A tryptophan on one of the target's helices is the landmark of this site. It stands at the edge of a largely nonpolar surface bordered by charged side chains. The target is an essential protein Yae1 N-terminal domain-containing protein from Methanocella, possibly a single domain of it, and the binder is a helical miniprotein of 77 residues. All structures and effects described here come from computation, and none is measured experimentally.

Target sequence: MAEGDGQYLRKYVEGFKDALAGAALELQKNEHKDWGVQGYGAFYENKSTGISIRQGEERGYDEGMKDAYATIGQDLRDHEFKEYSVEDYGALYRNVSREIGDCLNCENIGSEKGCKAGMTIWCPRLLETLKDRP

Starting binder sequence: MSTKEELKKIMEKYDDDSLDKAFEIFLKADSKEEKIKVLNLFKKVIKEVKLYENKDRYFKAKQLIFYMKFGILVEYP

The two are predicted to dock like this:
Amino acid sequence: MAEGDGQYLRKYVEGFKDALAGAALELQKNEHKDWGVQGYGAFYENKSTGISIRQGEERGYDEGMKDAYATIGQDLRDHEFKEYSVEDYGALYRNVSREIGDCLNCENIGSEKGCKAGMTIWCPRLLETLKDRP
Amino acid sequence: MSTKEELKKIMEKYDDDSLDKAFEIFLKADSKEEKIKVLNLFKKVIKEVKLYENKDRYFKAKQLIFYMKFGILVEYP
Repeated sequence: MAEGDGQYLRKYVEGFKDALAGAALELQKNEHKDWGVQGYGAFYENKSTGISIRQGEERGYDEGMKDAYATIGQDLRDHEFKEYSVEDYGALYRNVSREIGDCLNCENIGSEKGCKAGMTIWCPRLLETLKDRP
Repeated sequence: MSTKEELKKIMEKYDDDSLDKAFEIFLKADSKEEKIKVLNLFKKVIKEVKLYENKDRYFKAKQLIFYMKFGILVEYP
């Protein structure tokens, strides 16, 4: 089935990537100076909770976005490393989102030799998982 | 050598391959539960070796933690 595991996972990864990109932009702007890291954590947890999962082709995308916001929310609420600013977390998530996008673009082009050598080591793992498409 | 001791040795040395080696240990774990254990051990190790004293290394380790979380979500939905 063409919409099986491979298509779901591609959509999931896209949703996850897009949520990271959106959160990264918001965190780097840091328009809510009074929220702090944990205030933004609560904000993203609420955003995740508020996502309704559409059925059909968009289910993967919505679940990926929901999971990304939940992960970001938990990470910020934990704030294990006190020296990180709101903007530092934003930079982290921007870089992760960009690397996911680069990885997916490499797969879509179909040229692993042409892909950037500096891609993260998890990218081959992700592409291998996506190869299980029908 | 225990998984924690191996991770600690890798992160104390911290050469160009250290994050790759840590991620390989994570990938070799055979189940969701074992991968979560490696993730938690990695978090503990980077605190013990005071990785936060090097901003660039700490940033990259934090990214790896996020990739481990992502990997678990993708592999074990």

In the starting model, the binder's fourth helix supplies most of the interface, with Phe66, Tyr67 and Phe70 facing the surface around the target's Phe16, Val96 and Trp122. The binder's second helix adds contacts with target residues Ile121, Trp122 and Arg125. Substitutions always refer to the binder, and each variant is built on and compared with the current lead, which is initially the starting design.

F70V is predicted to destabilize the complex. Phe70, on the fourth helix, reaches the target's Val13, Phe16, Trp122 and Leu126, whereas valine keeps only Phe16 and Trp122. The binder's Gln63 also loses its hydrogen bond to target Glu99. A short, branched side chain probably fills too little of this nonpolar space, and the starting design remains the current lead.

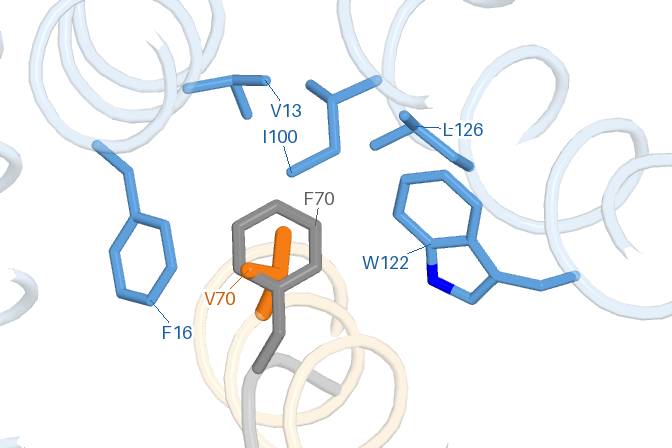
F70V beside Val13, Phe16, Trp122 and Leu126, with the old side chain in gray, the new one in orange and target residues in blue. In every panel, a dashed line is a polar contact in that particular model; the text counts only contacts that most of the models share.

Y67Q+V74I outperforms the starting design in silico. Tyr67 lies against the target's Val96 and Trp122 and forms hydrogen bonds with Glu99 and Trp122. The slimmer glutamine retains the Glu99 bond and still touches Trp122. Near the end of the same helix, isoleucine extends the reach of position 74 from target Tyr12 to Leu9 and Thr129 as well. Relief of crowding at 67 and added nonpolar contact at 74 are both plausible contributions, which this variant cannot separate. Both substitutions are carried forward.

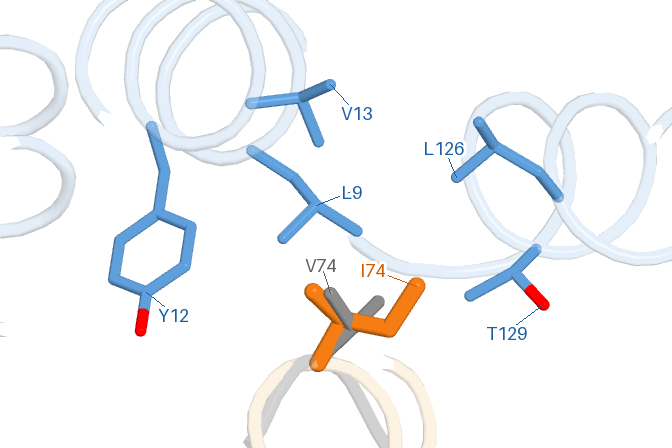
V74I with the target's Leu9, Tyr12, Val13, Leu126 and Thr129.

With Q67M, the modelled interaction gets stronger. Methionine gives up the hydrogen bond to the target's Glu99 and stays in contact with Trp122, so that bond appears dispensable. A flexible, nonpolar chain probably suits the face of the indole ring better than an amide, which is costly to remove from water. A backbone hydrogen bond also appears between binder Leu27 and target Arg125. Met67 joins the current lead.

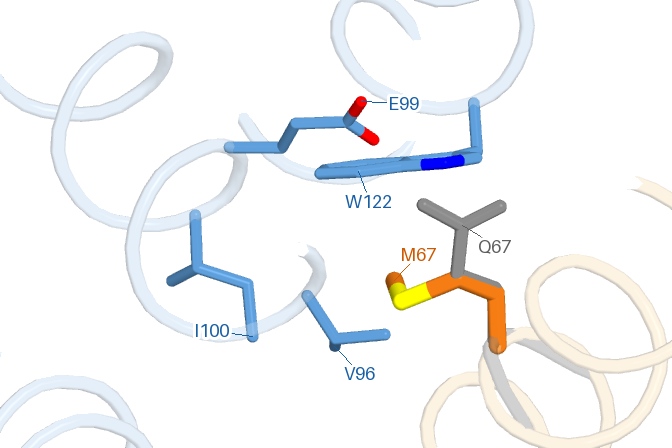
Q67M among target residues Val96, Glu99, Ile100 and Trp122.

F66L is expected to hurt. From the middle of the fourth helix, Phe66 spans the target's Phe16, Leu20, Thr71, Ile72, Tyr93 and Val96. Leucine touches only Tyr93 and Val96. The pocket is formed by several target helices, and the broad ring seems to bridge them in a way that a smaller aliphatic group cannot. Phenylalanine is retained.

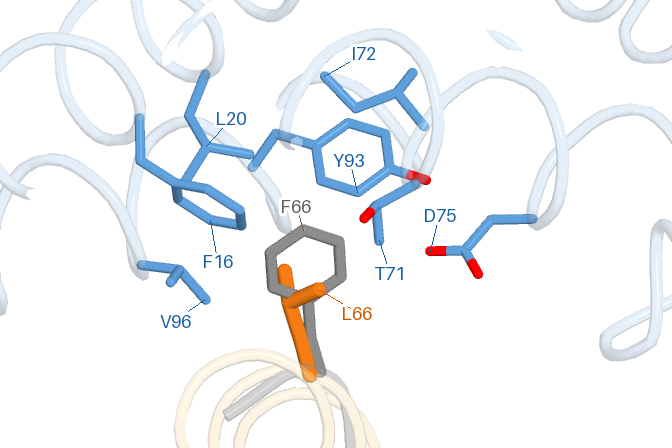
F66L within the pocket lined by the target's Phe16, Leu20, Thr71, Ile72, Tyr93 and Val96.

K62A is predicted to stabilize the complex. Lys62, a helical turn before Phe66, runs along the target's Phe81, Tyr84 and Leu92 and forms a salt bridge with Glu83. Alanine keeps only Phe81 and Leu92. Elsewhere, binder Tyr52 meets target Glu83, and binder Lys69 pairs with target Glu80. The lost contacts alone would not suggest a gain, but a long, charged chain may be a poor fit among these nonpolar groups, and alanine favors a helix. The variant becomes the current lead.

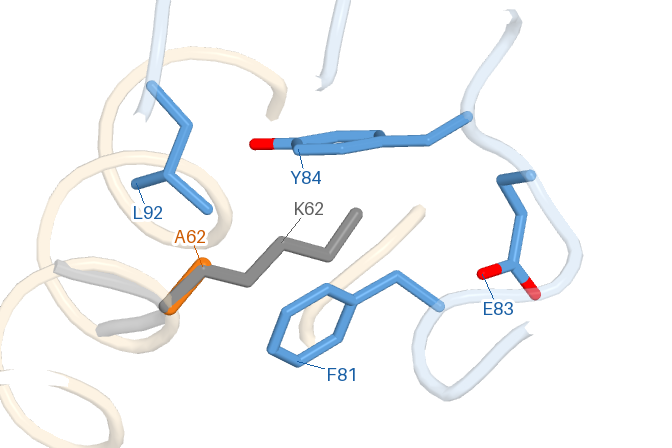
K62A next to the target's Phe81, Glu83, Tyr84 and Leu92.

The combination F66L+F70Y underperforms in silico. Leu66 touches the target's Leu92, Tyr93 and Val96 but lets go of Phe16, Leu20 and Thr71. Tyr70 takes up that vacated surface and, while staying on Phe16, leaves the former partners of Phe70 at Val13, Ile100 and Leu126. One part of the site thus seems to be covered at the expense of another. Because F66L is already unfavorable alone, the effect of the tyrosine is uncertain. Neither substitution is kept.

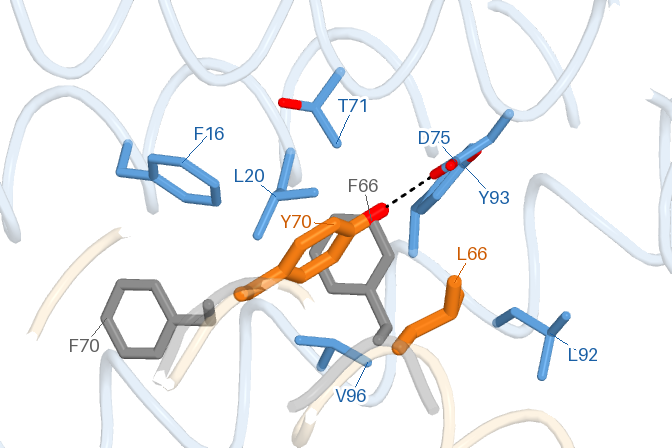
F66L+F70Y with target residues Phe16, Leu20, Thr71, Leu92, Tyr93 and Val96.

Y52K leaves the predicted stability about the same. Tyr52, in the loop before the fourth helix, rests against the target's Glu83, and lysine preserves this contact while adding a salt bridge. An ion pair at the rim competes with water, which may explain why it brings no clear return. The current lead keeps Tyr52.

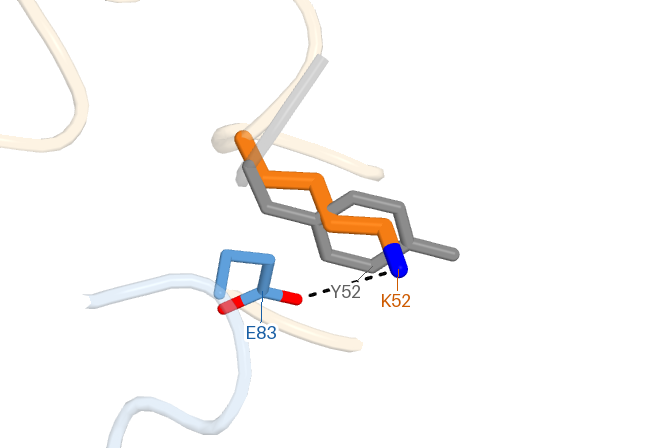
Y52K beside the target's Glu83.

F70L performs on a par with the current lead in silico. Of the target residues that Phe70 touches (Val13, Phe16, Ile100 and Leu126), leucine retains only Phe16, while the binder's Met67 picks up Ile100. The contacts do not readily explain why leucine is tolerated where valine was not. Its greater length and helix propensity may matter, although the two were tested in different backgrounds. Phe70 stays.

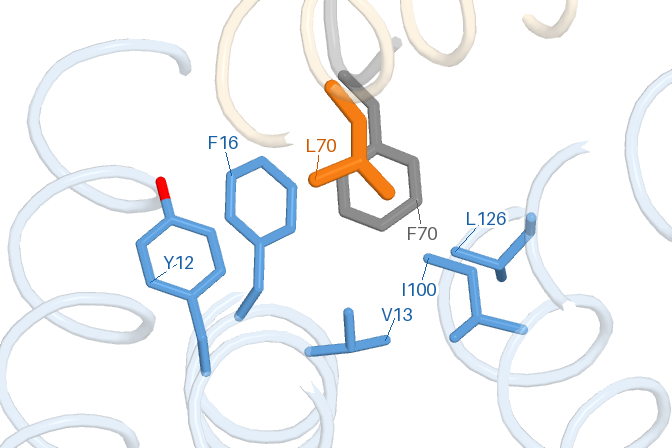
F70L near the target's Tyr12, Val13, Phe16, Ile100 and Leu126.

F66L+M67Y is predicted to destabilize the complex severely. In the current lead, Phe66 fills its pocket and Met67 lies against the target's Val96 and Trp122. The variant cannot be placed on the target with any confidence, so no new contacts can be assigned. Shrinking one central side chain while enlarging its neighbor may prevent the helix from seating. The pair is discarded.

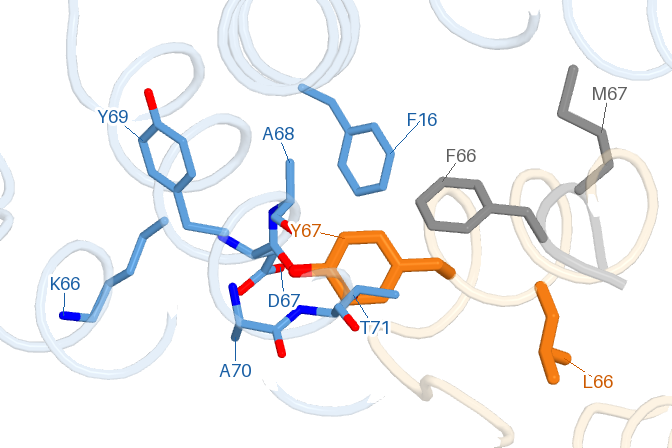
F66L+M67Y laid onto the earlier design's pose, with the target's Phe16 and its segment from Lys66 to Thr71.

M67Y alone also makes the modelled interaction much weaker. Tyrosine touches the target's Trp122 but loses the methionine's contact with Val96, and the whole binder shifts. On its second helix, Phe23 and Leu27 come away from target Trp122 and Arg125, respectively. The rigid ring appears too bulky for the fit of the current lead, even though the starting design accommodates it. This substitution could account for much of the loss in the preceding variant, and Met67 is retained.

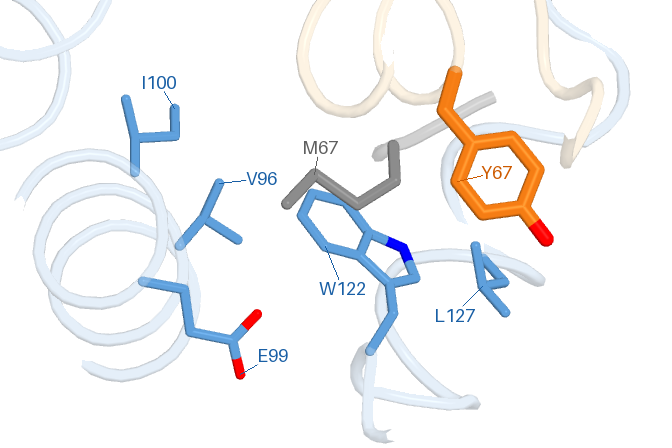
M67Y among the target's Val96, Glu99, Ile100, Trp122 and Leu127.

K43Y is expected neither to help nor to hurt appreciably. Lys43, on the third helix, forms a salt bridge with Glu80 in a target loop. Tyrosine lies against both Glu80 and the adjacent Phe81, trading a charge pair for ring contact. The two seem to be of similar value at this edge of the interface, and the lysine remains.

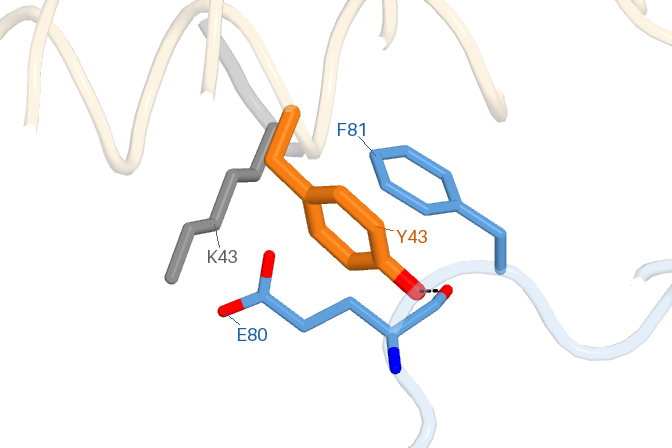
K43Y with the target's Glu80 and Phe81.

For Y52K+L73F, the modelled interaction gets weaker. Lys52 again forms a salt bridge with the target's Glu83. Late in the fourth helix, Leu73 contacts target Phe16, but phenylalanine in its place meets Asp67 instead. Since Y52K alone is neutral in the same background, L73F is the likely cause, presumably because it exchanges a nonpolar partner for a carboxylate. The current lead is unchanged.

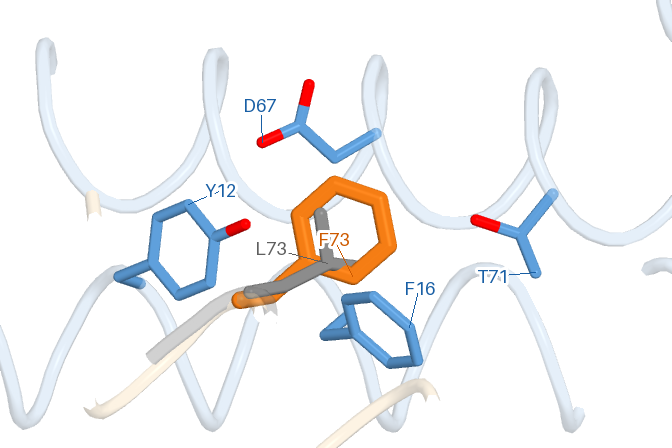
L73F near target residues Tyr12, Phe16, Asp67 and Thr71.

I65Y+F66K underperforms by a wide margin in silico. Tyr65 keeps the isoleucine's contact with the target's Phe81 and adds a hydrogen bond to Glu80. Lys66 touches target Leu92 and forms salt bridges with Asp75 and Glu80, abandoning the pocket that phenylalanine fills. The binder's Phe70 moves onto target Leu20 and Thr71 and away from Val13 and Leu126. The new polar bonds apparently cannot repay the loss of buried nonpolar surface. This reading agrees with F66L, although the share of I65Y is unknown. Both substitutions are dropped.

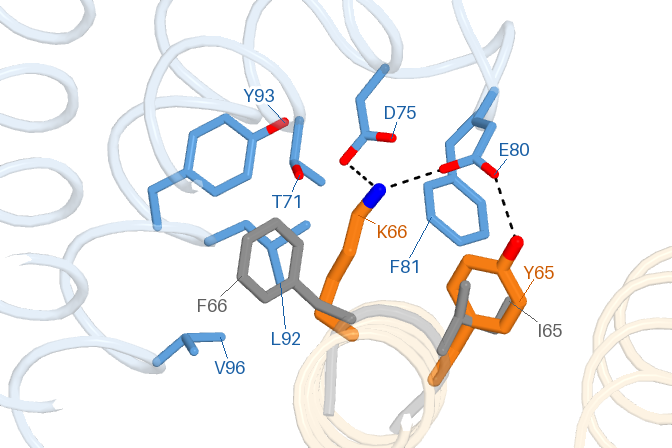
I65Y+F66K with the target's Thr71, Asp75, Glu80, Phe81, Leu92, Tyr93 and Val96.

Q63K+G71F is expected to help. Gln63 forms hydrogen bonds with the target's Asn95 and Glu99. Lysine keeps the Asn95 bond, pairs its charge with Glu99 and lays its aliphatic stem along Leu92 and Val96. Two turns farther along the helix, Gly71 makes no persistent contact, whereas phenylalanine reaches target Trp122, Arg125 and Leu126, apparently filling a vacant space. Both changes suit their surroundings, and neither can be credited alone. They enter the current lead together.

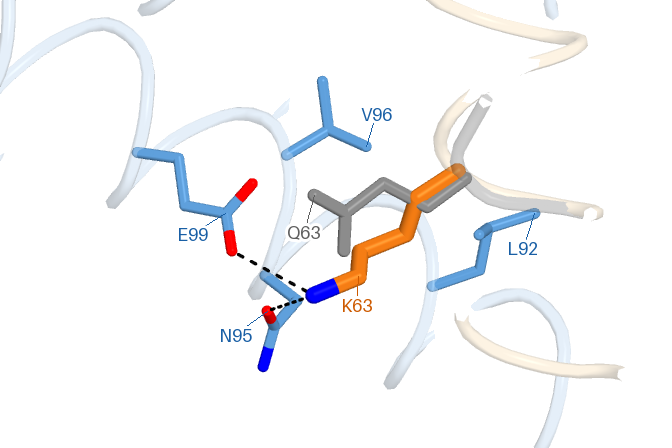
Q63K beside the target's Leu92, Asn95, Val96 and Glu99.

The reversion I74V has little effect on predicted stability. Valine touches the target's Leu9 and Tyr12, as isoleucine does, and its backbone forms a hydrogen bond with Arg133. The extra carbon of isoleucine therefore seems unimportant here. This suggests that the earlier gain from Y67Q+V74I owed more to position 67, though the background has since changed. Ile74 is kept.

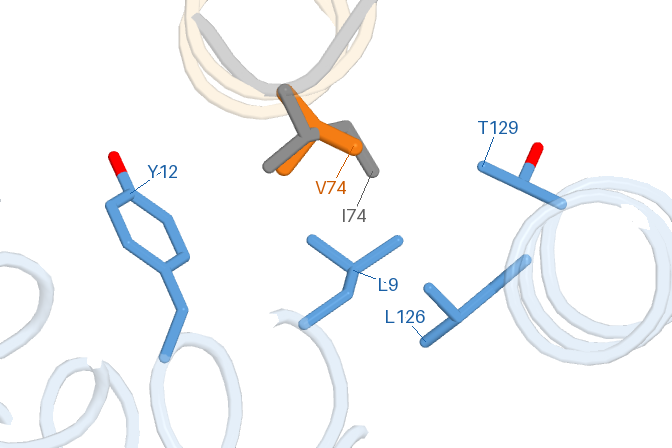
I74V with target residues Leu9, Tyr12, Leu126 and Thr129.

With L27V, the modelled interaction is essentially unchanged. Either side chain at this position on the second helix contacts the target's Arg125, and in the variant the binder's Phe23 reaches that arginine too. This peripheral contact appears tolerant of a modest reduction in size. The current lead retains Leu27.

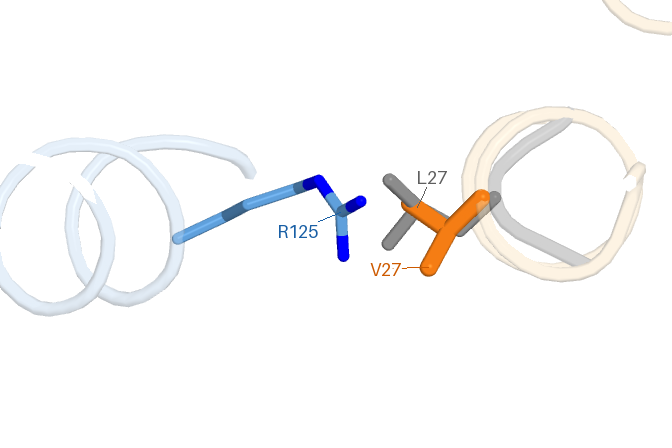
L27V against the target's Arg125.

The best design overall is the one produced by Q63K+G71F, which differs from the start by K62A+Q63K+Y67M+G71F+V74I. It far outperforms the starting design in silico, and its interface is predicted with confidence.

Final binder sequence: MSTKEELKKIMEKYDDDSLDKAFEIFLKADSKEEKIKVLNLFKKVIKEVKLYENKDRYFKAAKLIFMMKFFILIEYP

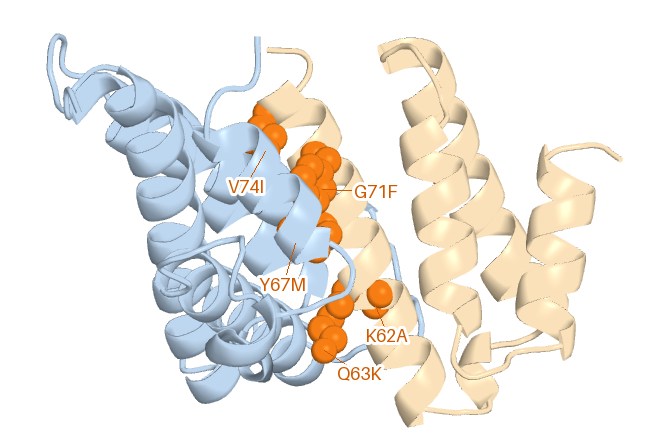
The whole final complex, with the target in pale blue, the binder in pale orange and the side chains that differ from the start as orange spheres.

The predictions favor a binder that lays a mostly nonpolar helical face across the target surface between Phe16 and Trp122. Position 66 is best served by phenylalanine, in the pocket formed by the target's Phe16, Leu20, Thr71, Tyr93 and Val96. Position 67 prefers a flexible, nonpolar methionine beside Trp122, position 70 accepts phenylalanine or leucine, and position 62 does better with alanine than with lysine. Lys63, facing target Glu99, and Phe71, against target Trp122, Arg125 and Leu126, are favored as a pair. Leucine suits position 73, while peripheral positions 27, 43, 52 and 74 tolerate the alternatives tested. The models argue against tyrosine at 67, valine at 70, phenylalanine at 73 and a smaller or charged residue at 66. In general, they give no support to adding salt bridges at the rim at the cost of nonpolar contact in the center.